The starting design is a 66-residue helical minibinder, modelled against a Stage 0 sporulation protein A homolog from Bacillota.

Target sequence: MKLLIIDDSVFSQRMVASLIKKHLENAELYFAKDGYEGFQQYKNIKPDYTFVDLLMPTISGGELIALIKEYDSNAKIIVVSADVQKSVKDEISDYGIVAFLNKPFNDERAKYICDMMRDDSNAR

Starting binder: GVEEELRTLRAELERLRRASPLYGPAATRVYRELVEGRSPEGQRRIAREAIRYVRLFLEDEARKAA

This is the structural model for those sequences.
């Protein structure tokens, strides 16, 4: 299972990866530091799931989600972000994301999303 | 300088490690892995990110306990 983690913080990327590996041992993890690199990596890797931080300095996570969904309407996107306004959360939900997770990406949230990804993979 | 700042940041990270038994050890491990081979300035940046991240965990834990 290939996972792409798009976040501008290297430490955050590695903490998310550490917690994912704890609950989904065979995951292949890929990283991007901004939306432009993230979209390029998405096209090259064709990941099974993509983790997107909404608050990035160059292109917003919402704009990134729209770009990915236009390229691949079946993209499975998991949003991980700080508290945002309900209107932003509703807009993101309209793109048909898999889940919205508040920061911090803790063990409880990691277990939840990893169990969901595993169950989805097994249902195929 | 940068080296004195790093000593201060590492001490703070160690204090935070003990304050967050659930996440502090993982954050410290990630910090050590990321700083290997980096310049002192790069290590300082990563130490600051690590401290900020563990403080987020502590705040989240405090909210659940309230």
């Amino acid at each position: 299972m290939k996972l792409l983690i798009i976040d501008d913080s290297v430490f955050s990327q590695r903490m998310v990866a550490s917690l994912i590996k704890k609950h989904l041992e065979n995951a292949e993890l890929y990283f991007a530091k901004d939306g432009y690199e993230g979209f390029q990596q998405y096209k090259n890797i064709k990941p099974d799931y993509t983790f997107v931080d909404l608050l990035m300095p160059t292109i917003s996570g919402g704009e990134l989600i729209a770009l990915i969904k236009e390229y691949d309407s079946n993209a499975k996107i998991i949003v991980v972000s700080a508290d945002v306004q309900k209107s932003v959360k509703d807009e993101i939900s309209d793109y048909g994301i898999v889940a919205f997770l508040n920061k911090p990406f803790n063990d409880e949230r990691a277990k939840y999303i990893c169990d969901m990804m595993r169950d989805d993979s097994n249902a195929r | 300088g940068v080296e004195e700042e790093l000593r201060t940041l590492r001490a703070e990270l160690e204090r935070l490690r003990r304050a967050s038994p659930l996440y502090g050890p993982a954050a410290t491990r990630v910090y050590r892995e990321l700083v290997e081979g980096r310049s002192p300035e790069g290590q300082r940046r990563i130490a600051r990110e690590a401290i900020r991240y563990v403080r987020l965990f502590l705040e989240d834990e405090a909210r659940k306990a309230a």

The binder's second and third helices form the interface. Its Ala27, Val30, Leu34, Ala50 and Tyr53 gather around a hydrophobic patch made by the target's Val10, Phe11 and Met15, while its Glu49 hydrogen bonds near the start of that target helix. Farther along, binder Leu56, Phe57 and Asp60 rest against target Pro104, and binder Asp60 and Lys64 form salt bridges with target Arg109 and Glu108.

All structures here are computed, and each change in binding reflects a prediction model's score for the interface rather than a measurement. Every round makes substitutions in the best binder so far, called the reference.

Round 1 changes Tyr31 to Phe and Glu49 to Gln. Tyr31 only grazes target Phe11, while Glu49 lies against that residue and hydrogen bonds to its backbone and to target Ser9. Predicted affinity is higher, and the variant becomes the reference. Phe31 remains peripheral, and Gln49 bonds to the backbone of both target Val10 and Phe11. Either substitution could be responsible for the gain.

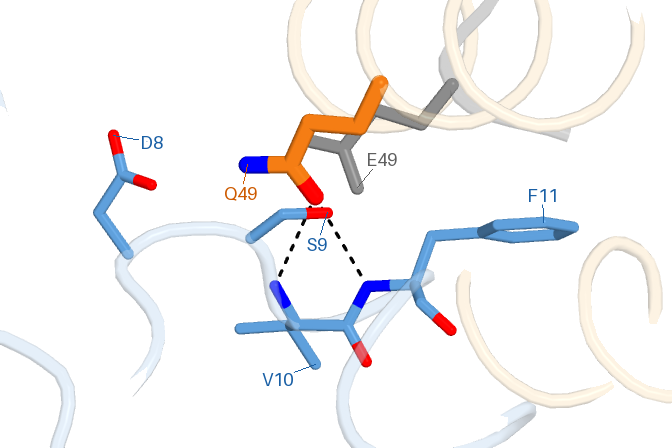
Binder Glu49 (gray) to Gln (orange), with target Asp8, Ser9, Val10 and Phe11 in blue. Here and below, any dashes link polar atoms that lie close in one sampled model; some don't hold up in repeat predictions, and the text doesn't count them.

Round 2 takes Gln49, with those backbone bonds and a contact with target Ser9, to Val. The variant is far inferior by the score, and the model cannot place it reliably. Valine's short, nonpolar side chain cannot hydrogen bond, which probably costs the binder an anchor.

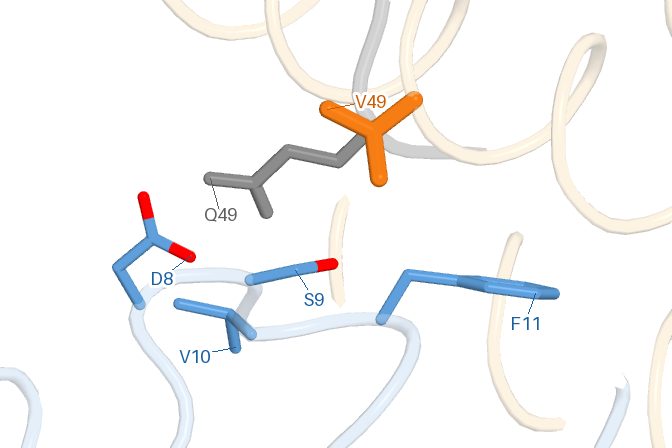
Gln49 to Val, beside target Ser9, Val10 and Phe11.

Round 3 combines Gln49 to Ala, Ala50 to Trp and Phe57 to Leu. Next to the backbone-bonding Gln49, Ala50 sits against target Phe11, while Phe57 meets target Pro104 and Asn106. Predicted affinity is much lower, with no dependable binding mode. Lost hydrogen bonds at position 49 and crowding at 50 are both plausible causes.

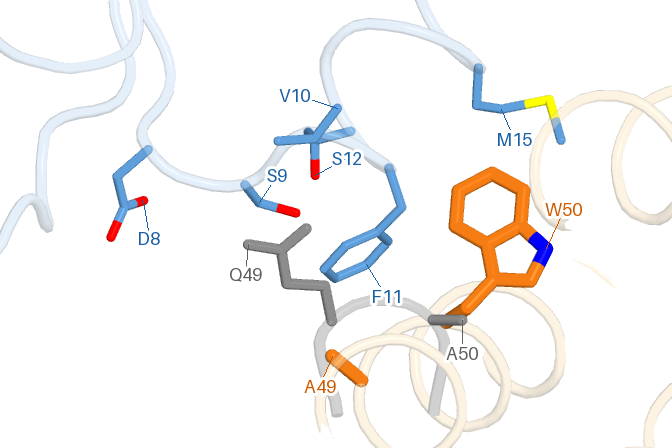
Gln49 to Ala and Ala50 to Trp, near target Ser9, Val10, Phe11 and Met15.

In round 4, Val30 goes to Arg and Phe57 to Ile. Val30 nestles among target Phe11, Arg14 and Met15, and Phe57 lies on the target's Pro104 loop. By the score this pair is far inferior, and its placement is uncertain. An arginine would bring positive charge to a largely hydrophobic spot beside target Arg14, though the isoleucine may also hurt.

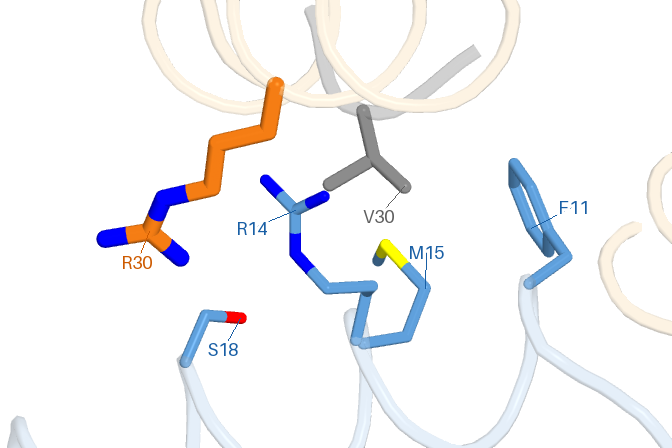
Val30 to Arg, overlaid on the earlier pose, with target Phe11, Arg14, Met15 and Ser18.

Round 5 tries Leu34 to Ala and Gln49 to Glu. Leu34 covers target Val10, Phe11 and Arg14, and Gln49 holds the backbone of the first two. Predicted affinity is about the same, so the reference stays. Glu49 keeps both backbone bonds and adds a bond to target Ser9, while Ala34 hardly reaches the target. The substitutions may each be neutral, or their effects may cancel.

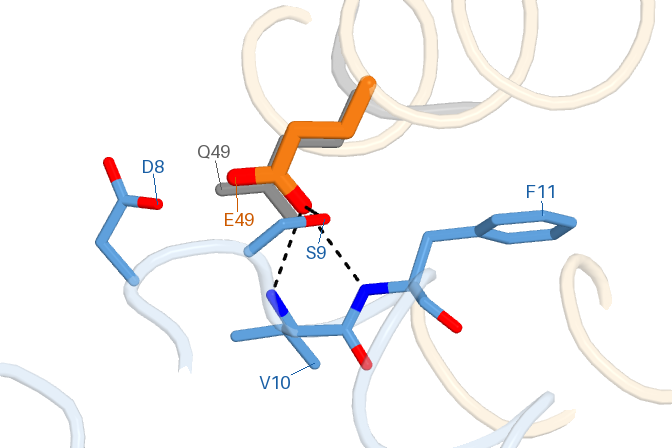
Gln49 to Glu, next to target Ser9, Val10 and Phe11.

Round 6 changes only Ile46, which brushes target Val10, to Met. Predicted affinity comes out lower. Methionine makes the same faint contact, so the contacts do not explain the loss.

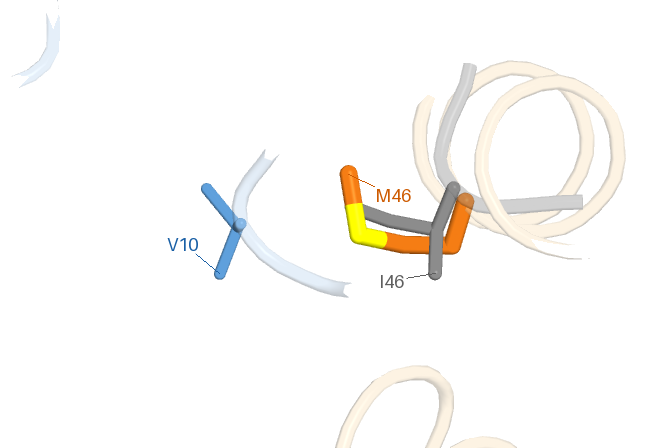
Ile46 to Met, with target Val10.

Round 7 pairs Ala27 to Leu with Gln49 to Trp. The alanine touches target Met15, and the glutamine bonds to the target backbone. The result is far inferior by the score and has no trustworthy pose. Tryptophan seems too bulky to reproduce glutamine's bonds, and leucine may overfill the space at position 27.

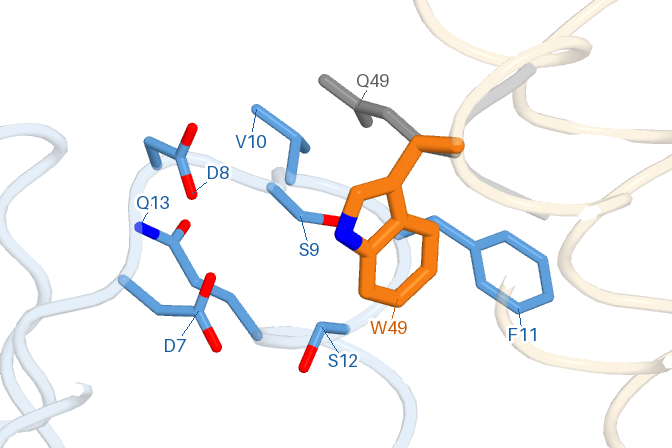
Gln49 to Trp, overlaid on the earlier pose, with target Asp7 through Gln13.

Round 8 substitutes Ala26 to Leu, where the alanine only just reaches target Met15. Predicted affinity is higher, and Leu26 joins the reference. The leucine lies across target Met15, Ser18 and Leu19, so it probably helps by burying more of that helix's nonpolar surface. The gain comes even though salt bridges to target Arg14 and Arg109 drop out of the model.

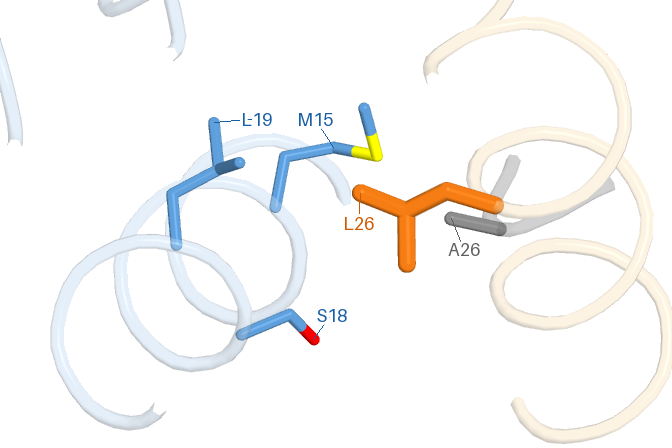
Ala26 to Leu, with target Met15, Ser18 and Leu19.

Round 9 makes Leu22 to Pro, Leu34 to Ala and Gln49 to Glu. Leu22 leans on target Asp107, and the other two meet target Val10 and Phe11. This variant is inferior by the score. Pro22 has no consistent target contact, Ala34 makes very little, and Glu49 keeps the backbone bonds. Since the latter two were neutral together in round 5, suspicion falls on proline, which removes a contact and may disturb its helix.

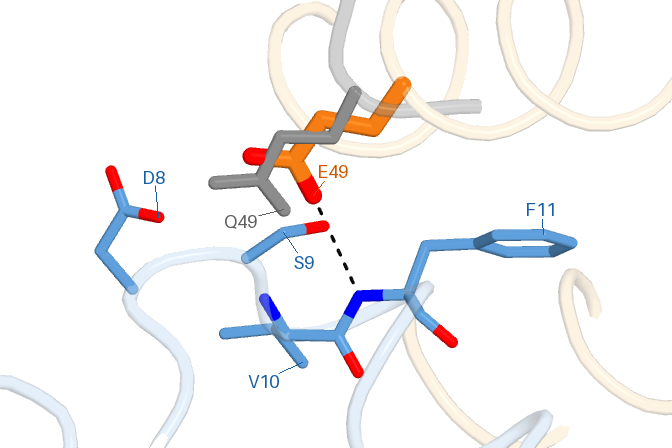
Gln49 to Glu, alongside target Asp8 through Phe11.

Round 10 brings Ala27 to Lys, Phe31 to Tyr and Lys64 to Val. Ala27 abuts target Met15, Phe31 skims target Phe11, and Lys64 pairs with target Glu108. Predicted affinity is far lower, and the model finds no convincing complex. A charge pushed against methionine and the removal of a salt bridge could both contribute.

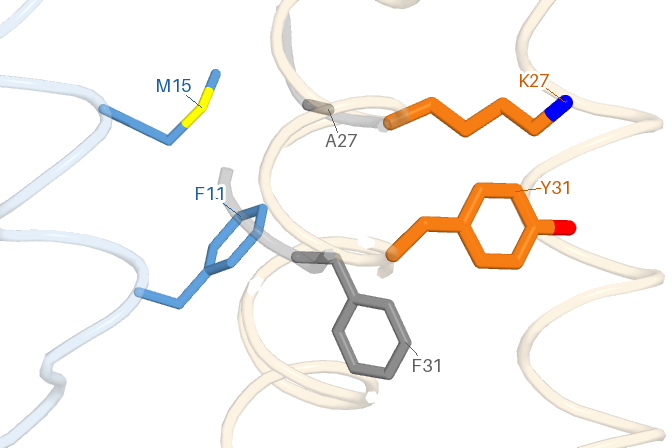
Ala27 to Lys and Phe31 to Tyr, overlaid on the earlier pose, with target Phe11 and Met15.

Round 11 changes Tyr23 to Glu, Gln49 to Glu and Phe57 to Leu. Tyr23 rests on target Asn106 and Asp107 and bonds to the latter's backbone. Gln49 makes its usual backbone bonds, and Phe57 here touches target Met15, Pro104 and Asn106. The trio is superior by the score and becomes the reference.

Glu23 retains the backbone bond, Glu49 adds a bond to target Ser9, and Leu57 still meets target Pro104 and Asn106. Elsewhere, binder Tyr53 gains a bond to the backbone of target Phe105, and binder Asp60 recovers its salt bridge to target Arg109. Smaller side chains may let the binder settle better against this loop, but no single substitution can take the credit.

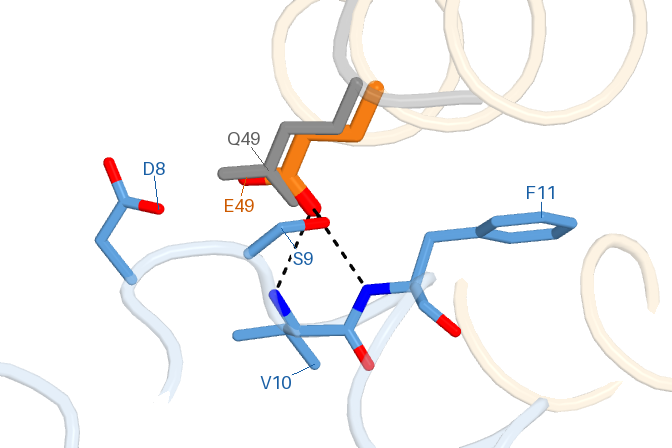
Gln49 to Glu, shown with target Ser9, Val10 and Phe11.

Round 12 tests Glu33 to Phe, Arg52 to Lys and Tyr53 to Val. Glu33 now scarcely meets target Arg14, and Arg52 has no regular partner on the target. Tyr53 contacts target Phe11, Ser12 and Met15 as well as the Phe105 backbone. Predicted affinity is much lower, and the pose is unresolved. Losing the tyrosine is the likeliest cause, since valine is too short to span the target's helix and loop.

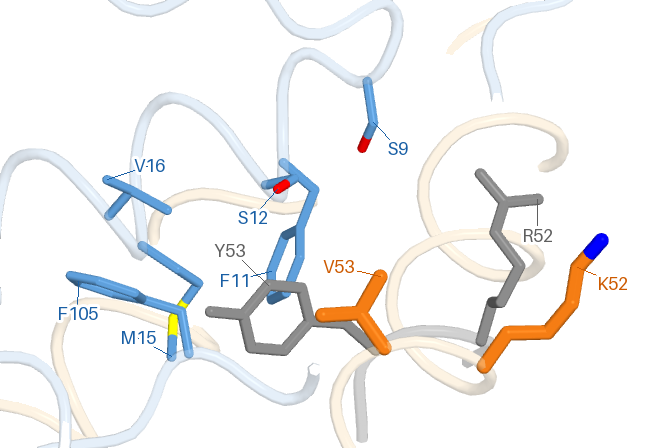
Tyr53 to Val and Arg52 to Lys, overlaid on the earlier pose, with target Phe11, Ser12, Met15 and Phe105.

Round 13 makes Glu49 to Gln alone, replacing a residue that bonds to target Ser9 and the neighboring backbone. The score is essentially unchanged, and the reference keeps Glu49. Glutamine gives up the serine bond but preserves those to target Val10 and Phe11, suggesting that the backbone bonds matter more than the charge. It also hints that Phe31 drove the gain in round 1, although the surrounding sequence differs.

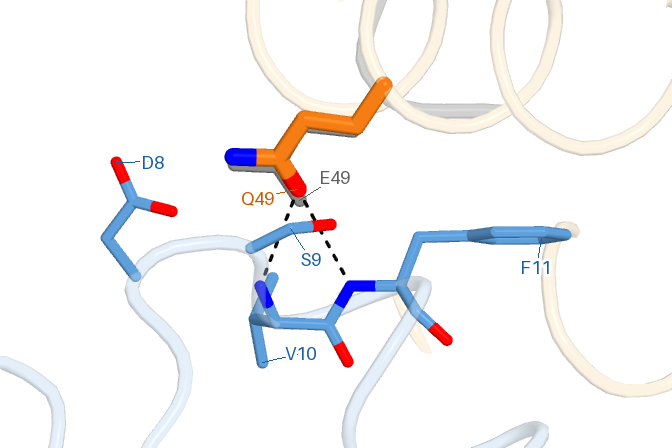
Glu49 to Gln, beside target Asp8 through Phe11.

Round 14 combines Ala27 to Ile, Tyr53 to Met and Asp60 to Arg. Ala27 and Tyr53 both touch target Met15, while Asp60 lies on target Pro104, bonds to Asn106 and pairs with Arg109. The variant is far inferior by the score. Ile27 and Met53 both contact target Phe11 and Met15, but the bond to target Phe105 is gone and Arg60 sits near target Arg109. Charge repulsion and the missing polar bonds probably share the blame.

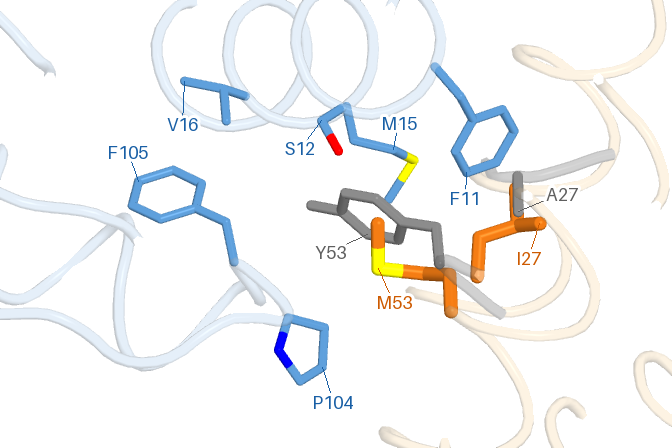
Tyr53 to Met and Ala27 to Ile, with target Phe11, Met15, Pro104 and Phe105.

In round 15, the substitutions are Leu26 to Tyr, Phe31 to Ile and Asp60 to Leu. Leu26 covers target Met15, Ser18 and Leu19, Phe31 grazes target Phe11, and Asp60 links target Asn106 and Arg109. Predicted affinity is far lower. Tyr26 leaves target Met15 and reaches Lys22, Ile31 settles on target Phe11, and Leu60 makes only glancing contacts. The new packing apparently cannot make up for what is lost at positions 26 and 60.

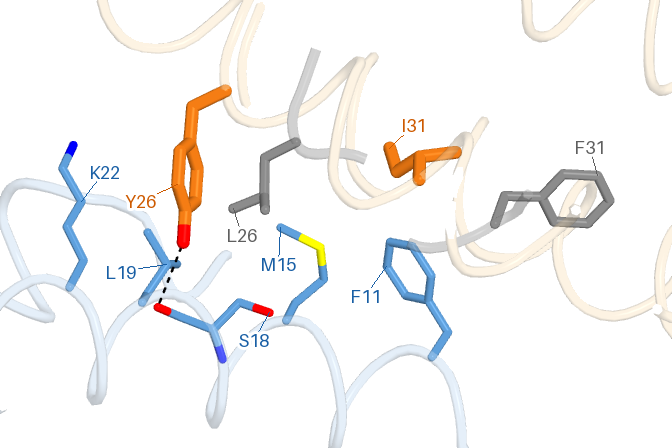
Leu26 to Tyr and Phe31 to Ile, with target Phe11, Met15, Ser18, Leu19 and Lys22.

Round 16 tries Gly1 to Ser, Leu34 to Ala and Asp60 to Glu. Gly1 has no lasting target contact, Leu34 covers target Val10, Phe11 and Arg14, and Asp60 engages target Pro104, Asn106 and Arg109. By the score, the combination is inferior. Ser1 stays uninvolved and Ala34 sheds most of leucine's contact. Glu60 keeps the salt bridge, but loses target Pro104 and Asn106 and approaches the like-charged target Glu108. Length may therefore matter as well as charge, though Ala34 could contribute.

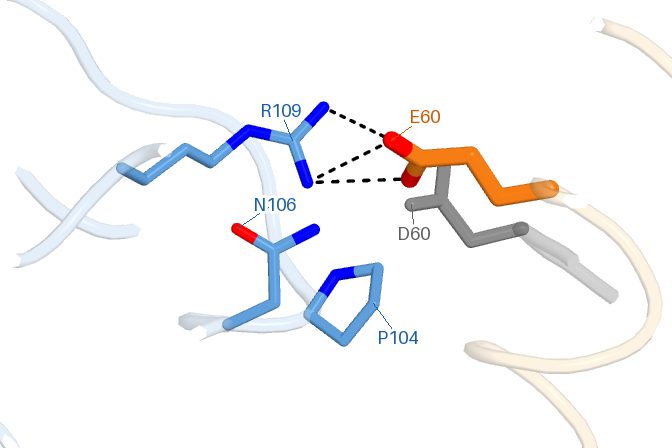
Asp60 to Glu, with target Pro104, Asn106 and Arg109.

Round 17 changes Phe31, at the fringe of target Phe11, to Leu, and Glu49, bonded to target Ser9 and the adjacent backbone, to Arg. Predicted affinity is much lower, and no reliable pose emerges. The first turn of a helix exposes backbone NH groups that favor hydrogen bond acceptors, so arginine, a positively charged donor, is probably a poor match.

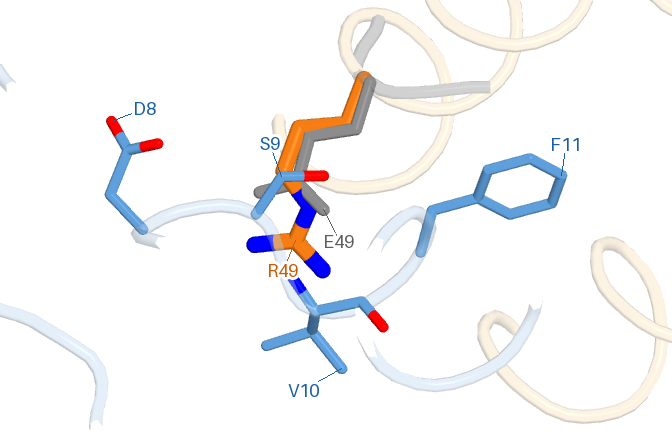
Glu49 to Arg, overlaid on the earlier pose, with target Ser9, Val10 and Phe11.

Round 18 takes Val30, seated among target Phe11, Arg14 and Met15, to Trp. The variant is inferior by the score. Tryptophan keeps those partners and adds a hydrogen bond to target Ser18, so the contacts offer no clear explanation. The large ring may simply fit less comfortably.

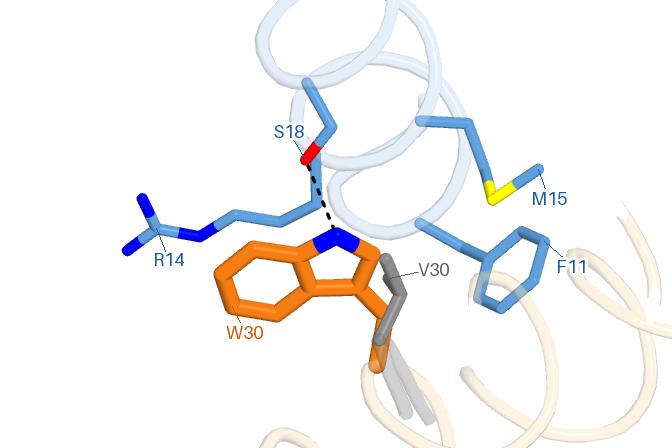
Val30 to Trp, with target Phe11, Arg14, Met15 and Ser18.

The best design overall is the reference from round 11, with far higher predicted affinity than the start. It carries Tyr23 to Glu, Ala26 to Leu, Tyr31 to Phe and Phe57 to Leu, with position 49 back at its original Glu.

Final binder: GVEEELRTLRAELERLRRASPLEGPLATRVFRELVEGRSPEGQRRIAREAIRYVRLLLEDEARKAA

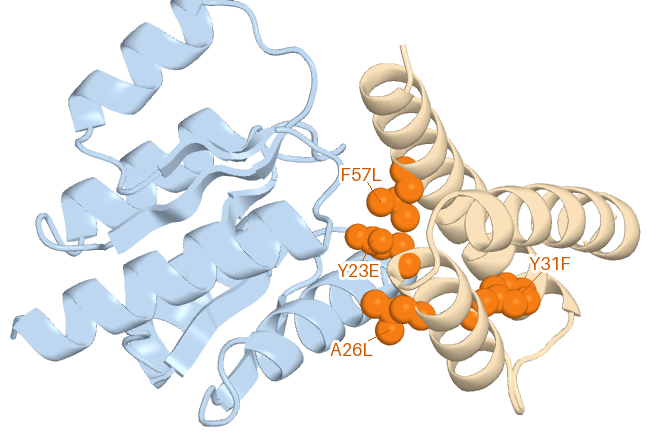
The final complex, with the target in pale blue, the binder in pale orange and side chains that differ from the start as orange spheres.

Against this target, the predictions favor a closely fitted hydrophobic center with polar anchors on either side. In the center, binder Leu26, Val30 and Tyr53 cover the target helix from Phe11 to Leu19, with small alanines at binder positions 27 and 50 and with Phe31, Leu34 and Ile46 around the edge. One anchor is Glu or Gln at binder position 49, accepting hydrogen bonds from the backbone of target Val10 and Phe11. The other is binder Asp60, which reaches target Asn106 and Arg109, supported by the bond from binder Tyr53 to target Phe105. Binder positions 23 and 57 do not need aromatic rings.

The predictions disfavor Val at binder position 49, Trp at 30 and Met at 46. On the less direct evidence of combined substitutions, they also argue against other nonpolar or positive residues at 49, larger side chains at 27 or 50, proline at 22, replacing Tyr53 or Asp60, and placing positive charge beside the target's Arg14 or Arg109.